The target is an AMP-dependent synthetase/ligase domain-containing protein from Pseudomonadota: MTETGAGAVICANQEPRKVGQNCLGRPTSDVQVRIVGENGKEVAVGCPGELLVRHAGADAKHGFFTEYYKDPEGTCAAWEGGWFHTGDIVRKDADGDMFFVDRKKNVIRRSGENIMAVEVESTLMRHPSVITAGVAAVNDGVRGEEVFACLVVEGGAEADRLRDIVKWCLTQIAYYKVPGFVASVSQLPLTATQKIQRSELKSLAADCFLTQTPLTRRC

The starting design is an 87-residue minibinder: MVLNITRDDLIEMFIEILIEILEGEDDEYFFRSPEEARRYFEERGVDLEDFFAWLSGPAADEMKEKYPGGREKLERVVEEYKKERRR

The two are predicted to dock like this:
């Protein structure tokens, strides 16, 4: 369904609305959408959730079987409850415009909260000292998934500087989204187009996690 | 370098931010340490973790507009927090 994002096939932009904000536009008249949380219920306006799609009209399921017949197991897994699960996390504003947030697989589940890695990255990159940031989940055996931030800091970073960046982050976003682990690295795994290679980032975070140092000794 | 940021570390940072807010007031009310601040809230029956979570949410935005003063703001915000908790 999605070649470069959820909106490439199912949405139209009739005019410039919110250029530069990953705006997908609004659903076309022949497509129905829902944005749902993990419980399968629609989320509030402005809240991120998984984009579900289907064709409108009497033959909504006809195209479903015809279009995906060659891979019936994959088609059945993606279609659940009469909706196609795109695997894209989006949000819809009050005007009905949809915005791509991230892929579902990039969501960090921390203590019952869903945290979008790109939101934390965007916040951290607003700090004057942060050249770039990559955020991934790590598995802490006691706490479960935690937010791990890999930072490239201008001039390098010692513990006090990393602490100050985290303290600043605490003034910017909800406290439960603030990274539980922060690493200073020389570079991030990026593509030629400067996009984060998510699997390599996760490996980097996992390796860095093994060398963690507390601000205060925890033992 | 990799730092582990615990919940206690976040609370200490939060206390530091509160102290910085109060520095714009008469210094007779400054908390001089995180321990002093914890004692202040404990003596008033304030659960510091719950207060921190509440203050980081949307209610705090309204309080910031309603009570724009350092120490006076903190006192009023604490009173509004306690009032909401009694409901």
């Amino acid at each position: 369904m999605t070649e470069t994002g959820a909106g490439a096939v199912i949405c139209a932009n009739q005019e410039p609305r919110k250029v530069g904000q990953n705006c997908l536009g609004r659903p076309t008249s022949d497509v129905q959408v829902r944005i749902v949380g993990e419980n399968g219920k629609e989320v509030a306006v402005g809240c991120p959730g998984e984009l579900l799609v289907r064709h409108a009209g009497a033959d909504a399921k006809h195209g479903f079987f015809t279009e995906y017949y060659k891979d019936p197991e994959g088609t059945c897994a993606a279609w659940e409850g009469g909706w196609f699960h795109t695997g894209d996390i989006v949000r819809k504003d009050a005007d009905g415009d949809m915005f791509f947030v991230d892929r579902k697989k990039n969501v960090i589940r921390r203590s019952g909260e869903n945290i979008m890695a790109v939101e934390v990255e965007s916040t951290l990159m607003r700090h004057p000292s942060v050249i770039t940031a990559g955020v991934a989940a790590v598995n802490d055996g006691v706490r479960g998934e935690e937010v791990f931030a890999c930072l490239v800091v201008e001039g390098g970073a010692e513990a006090d500087r990393l602490r100050d960046i985290v303290k600043w982050c605490l003034t910017q976003i909800a406290y439960y989204k603030v990274p539980g682990f922060v690493a200073s690295v020389s570079q991030l795994p990026l593509t030629a187009t400067q996009k984060i290679q998510r699997s390599e980032l996760k490996s980097l975070a996992a390796d860095c996690f093994l060398t963690q140092t507390p601000l205060t000794r925890r033992c | 370098m990799v730092l582990n940021i615990t919940r206690d570390d976040l609370i200490e940072m939060f206390i530091e931010i509160l102290i910085e807010i109060l520095e714009g007031e008469d210094d007779e009310y400054f908390f001089r340490s995180p321990e002093e601040a914890r004692r202040y809230f404990e003596e008033r029956g304030v659960d510091l973790e719950d207060f921190f979570a509440w203050l980081s949410g949307p209610a705090a935005d309204e309080m910031k507009e309603k009570y724009p003063g350092g120490r006076e703001k903190l006192e009023r915000v604490v009173e509004e927090y306690k009032k909401e908790r009694r409901r």

The site combines a strand, a helix and nearby loops. Binder residues M1 to I5 make backbone hydrogen bonds with target G180, V182, S184 and T213. The binder's first helix lies against hydrophobic V166 and L170 and positively charged R163 and K167 on the target, while its third helix reaches target Y175. All structures and binding effects here are inferred by computation rather than observed.

## Candidate 1

With N4->T/I17->Q/E20->W/A53->F, predicted affinity falls sharply. In the starting binder, N4 hydrogen-bonds to target Q212, I17 rests on the target helix, E20 pairs with K167, and A53 touches Y175. The variant cannot be placed reliably, so lost pairing and crowding by the new aromatic rings are only possible explanations.

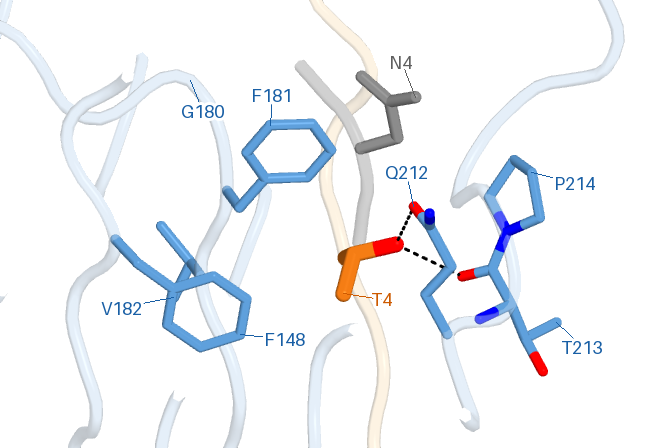
N4->T near target F181 and Q212, with the old side chain gray, the new one orange and target residues blue. Dashes in these pictures mark polar contacts in a single prediction; the text goes by what most predictions agree on, which may be fewer bonds.

## Candidate 2

The swaps are F14->Q/S56->F, and computed affinity roughly matches the current lead, which remains the starting design. Q14 packs against target L170, which F14 only grazed, and F56 brushes target T171, where S56 had no lasting contact. Together these changes bring no clear benefit.

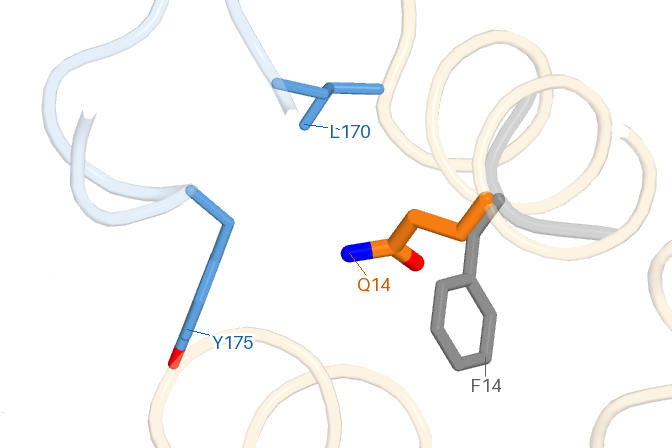
F14->Q beside target L170 and Y175.

## Candidate 3

The binder with V2->I/I5->R/T6->S/L10->T is predicted to underperform the current lead by a wide margin, and no dependable pose emerges. Binder I5 normally sits against target V166 and G180, and L10 against V178. Putting charged or polar groups into those nonpolar contacts is a plausible cost, though no swap is isolated.

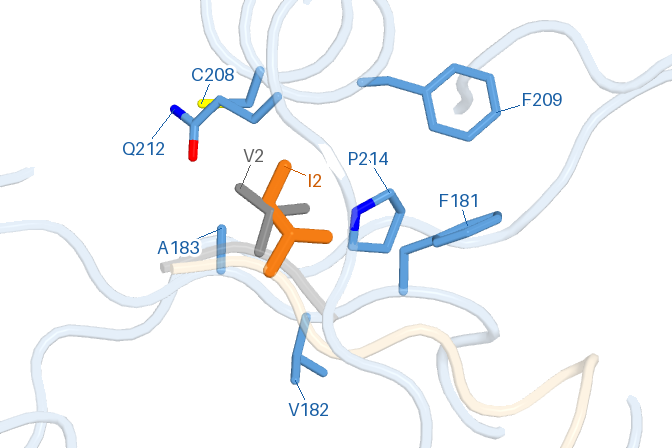
V2->I among target A183, C208 and Q212.

## Candidate 4

Carrying D9->M/L10->K/E16->R/F52->L, the binder is expected to bind worse than the current lead. M9 keeps target L215 and adds T216. K10 hydrogen-bonds to the backbone of target Y175 and V178, but approaches positively charged R110. R16 loses the salt bridges to target R163 and K167, and L52 leaves L170 and Y175. The losses and repulsion seem to outweigh the new contacts.

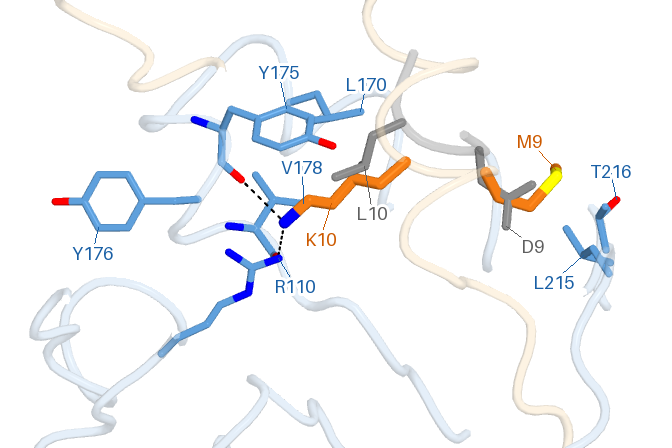
L10->K and D9->M with target R110, Y175, V178 and L215.

## Candidate 5

Let's talk about M13->Q/E16->Y. It badly hurts predicted binding, leaving the pose uncertain. In the lead, M13 lies across target R163, V166 and K167, while E16 pairs with those basic side chains. The swaps probably weaken both hydrophobic packing and charge pairing on the same patch.

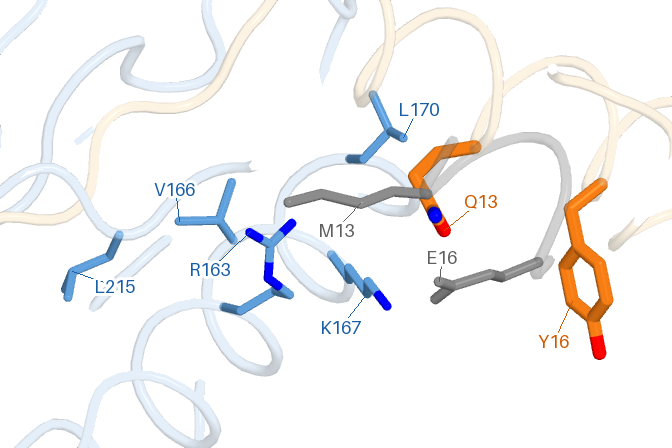
M13->Q and E16->Y facing target R163, V166 and K167.

## Candidate 6

When the binder is modified through V2->E/E16->K, its modelled affinity drops steeply. There is no trustworthy pose, but the old contacts suggest why: an acid replaces valine beside target F148, A183 and C208, and a positive charge now faces target R163 and K167.

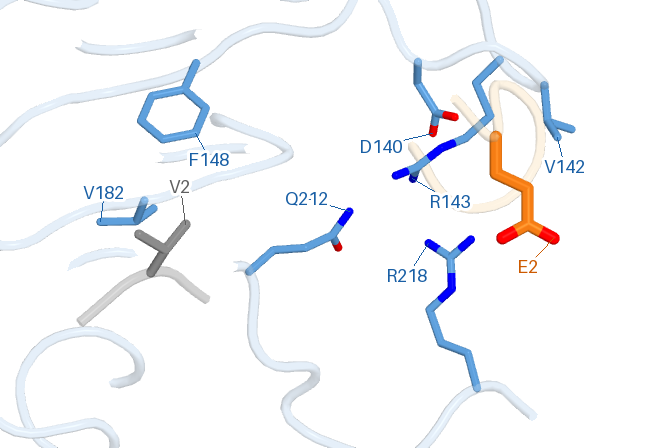
V2->E, laid onto the earlier design's pose, near target F148 and Q212.

## Candidate 7

For variant F14->Q/E72->R, predicted affinity increases relative to the current lead. Q14 again settles against target L170, while position 72, in the binder's fifth helix, has no steady target contact before or after. Since F14->Q gave no gain alongside S56->F, the contacts don't establish which swap matters. Both are carried forward.

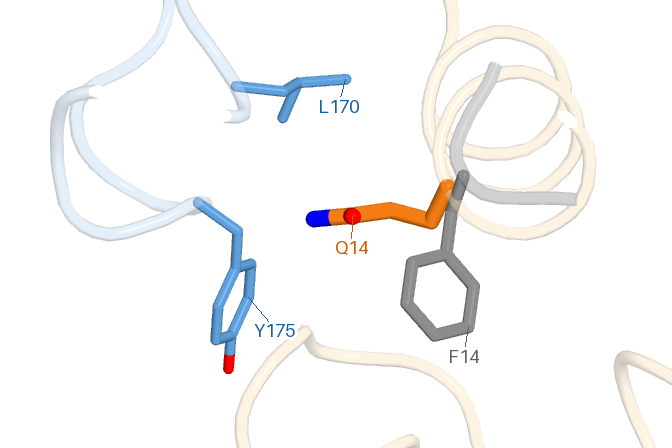
F14->Q next to target L170 and Y175.

## Candidate 8

The binder with I17->L/E20->R falls far short of the current lead in predicted binding. L17 retains target L170 and T171 but loses K167, and R20 gives up the salt bridge to that same lysine. Letting go of K167 may be the problem, and a new backbone hydrogen bond from binder N4 to target L215 does not compensate.

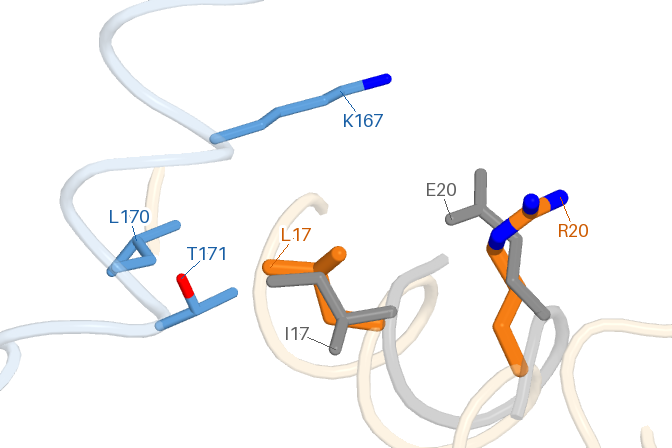
I17->L and E20->R with target K167, L170 and T171.

## Candidate 9

Carrying W54->F, the binder is predicted to bind better than the current lead, and replaces it. Neither ring at this third-helix position makes a lasting target contact, so the interface contacts don't explain the gain. The smaller ring might suit the binder's own packing.

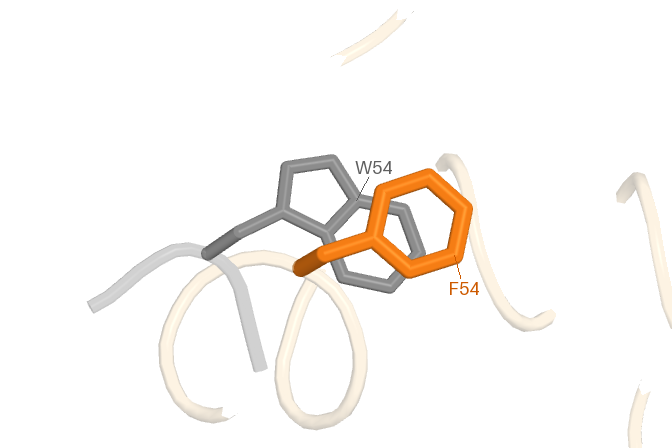
W54->F, with no target residue close enough to draw.

## Candidate 10

Consider M1->R/N4->M/E12->Q/E16->D. It greatly weakens computed binding, and no convincing complex forms. In the lead, M1 touches target E158, A159 and L162, N4 hydrogen-bonds to Q212, and E12 and E16 both pair with R163 and R217. Neutralizing one acid and shortening the other could disrupt that network, but the strand swaps may contribute too.

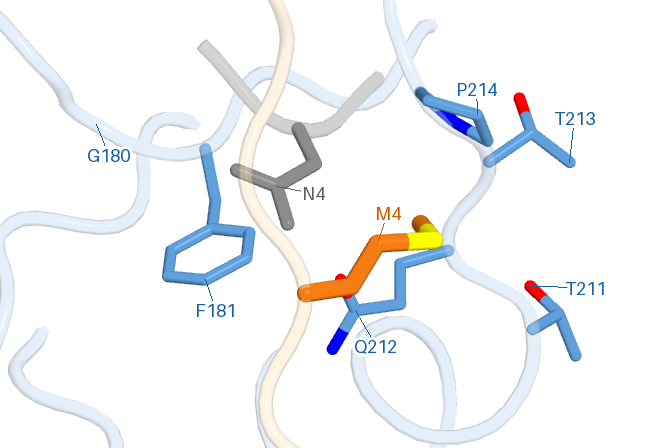
N4->M, laid onto the earlier design's pose, near target F181 and Q212.

## Candidate 11

With Q14->M/E16->N/E20->D/E43->Y, expected affinity falls a long way, and the binder's placement is unresolved. N16 lacks the charge that paired with target R163, K167 and R217, and D20 may be too short to reach K167. Their effects can't be separated from those at binder positions 14 and 43, previously beside target L170 and Y175, respectively.

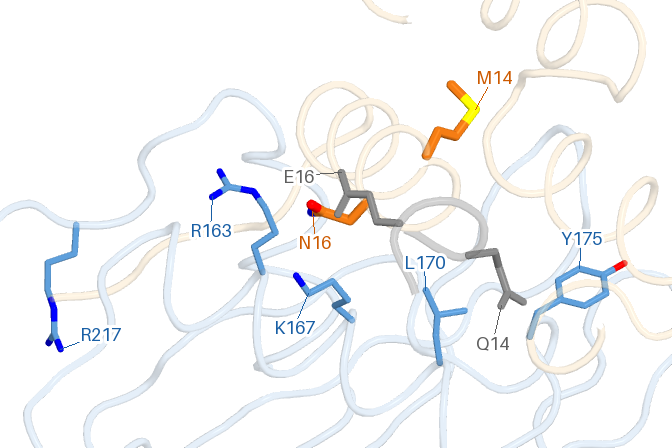
E16->N and Q14->M with target R163, K167, L170 and R217.

## Candidate 12

The swap is N4->R alone, and predicted affinity decreases relative to the current lead. R4 keeps the packing on target F181 and the backbone hydrogen bond with T213, but loses asparagine's packing and hydrogen bond with Q212. That loss is a reasonable explanation in this background.

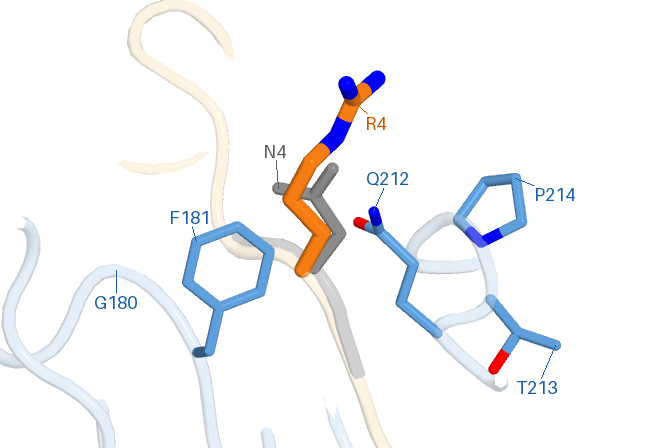
N4->R beside target F181, Q212 and T213.

## Candidate 13

The binder with N4->R/L10->I is computed to underperform the current lead. R4 again loses target Q212, and now lies near the like charge of R143. I10 touches target L170 as leucine did, but binder I17 slips off it. Any of these changes could contribute.

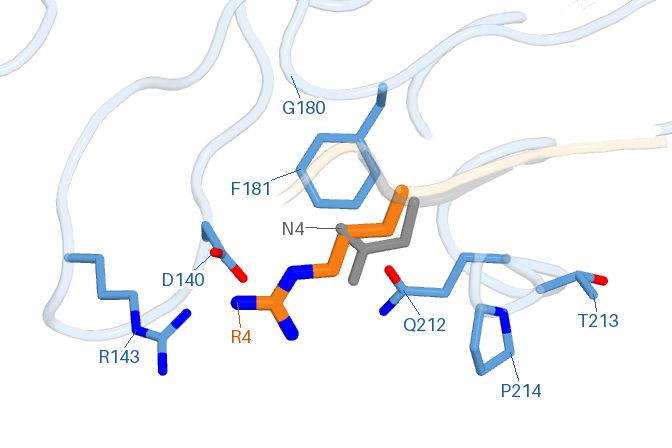
N4->R with target R143, F181 and Q212.

## Candidate 14

Carrying V2->A/I5->N/E16->Y/E43->A, the binder is predicted to bind much worse than the current lead, with no reliable pose. Polar N5 replaces a hydrophobic contact with target V166, G180 and L215, and Y16 cannot form glutamate's salt bridges. Both are plausible causes, though neither is tested alone.

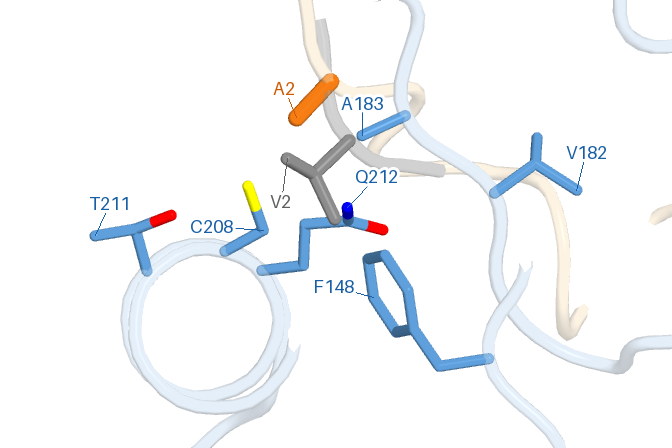
V2->A among target F148, A183 and C208.

## Candidate 15

Now take V2->A/N4->R/V46->I/F51->L. It helps predicted binding, and the set is carried forward. A2 loses target F148 but keeps A183, C208, Q212 and its backbone bonding to T213. R4 lacks the hydrogen bond to target Q212, yet this time packs against Q212 and P214 as well as F181. Neither position 46 nor 51 contacts the target steadily, before or after.

N4->R was unfavorable alone, so context matters. The smaller A2 may let the strand settle differently, or I46 and L51 may adjust the binder's fold.

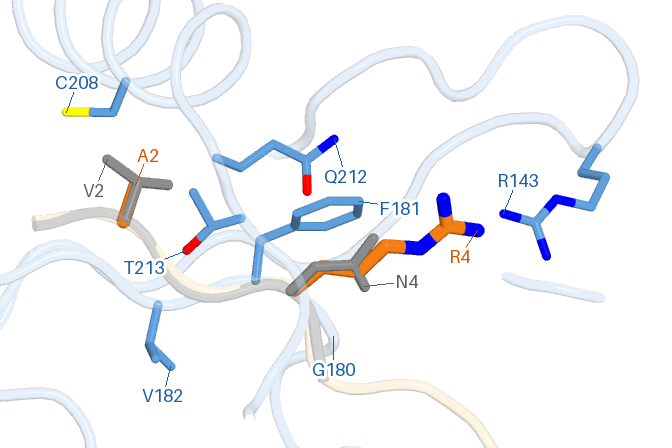
V2->A and N4->R with target F181, C208, Q212 and T213.

## Candidate 16

Modified through I17->Q, the binder loses predicted affinity relative to the current lead. Glutamine gains a hydrogen bond to the backbone of target K167 but gives up isoleucine's packing on K167 and T171. Binder M1 also shifts away from target E158, A159 and L162. The polar contact apparently does not repay the lost packing.

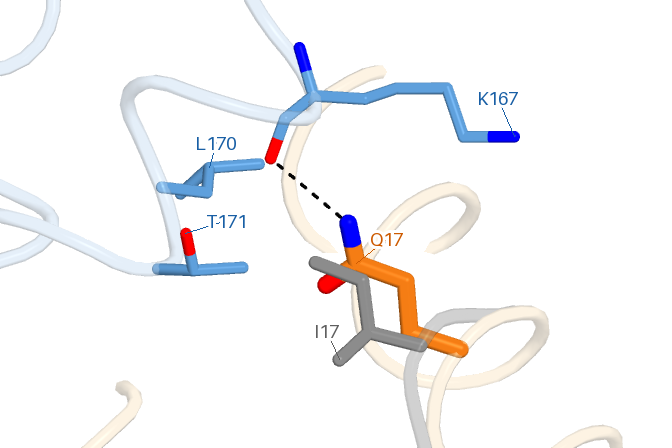
I17->Q beside target K167, L170 and T171.

## What this target wants

The best design is candidate 15, predicted to bind far better than the start, with a confidently modelled interface. It carries V2->A/N4->R/F14->Q/V46->I/F51->L/W54->F/E72->R: MALRITRDDLIEMQIEILIEILEGEDDEYFFRSPEEARRYFEERGIDLEDLFAFLSGPAADEMKEKYPGGRRKLERVVEEYKKERRR

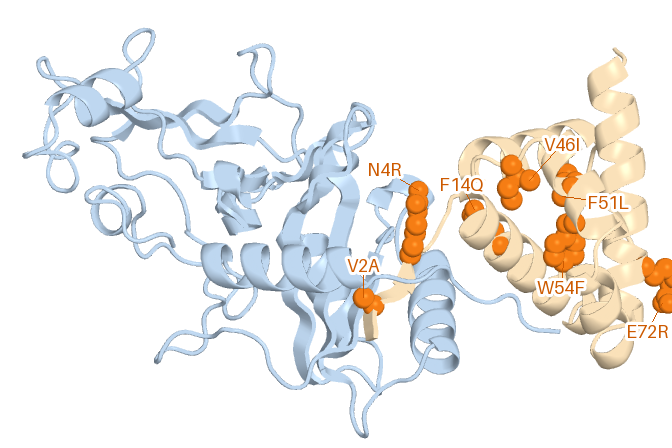
The whole final complex, with the target pale blue, the binder pale orange and side chains that differ from the start as orange spheres.

The predictions favor an N-terminal binder segment that pairs its backbone with target G180, V182, S184 and T213, with hydrophobic side chains at binder positions 1, 3 and 5. Position 2 accommodates valine or, in the final combination, alanine. Position 4 seems to need contact with target Q212, which asparagine supplies and arginine achieves only alongside other swaps.

On the binder's first helix, they favor hydrophobic L10, M13 and I17 against the target helix from R163 to T171, with Q14 beside target L170. Acidic E12, E16 and E20 complement target R163 and K167. Every candidate that changes E16 or E20 fares worse, even with aspartate, although neither is ever swapped alone.

The predictions argue against removing or reversing those charges, and against polar replacements at binder positions 5, 10, 13 and 17, with the cleanest evidence at 17. They also reward some changes away from the interface, as W54->F shows.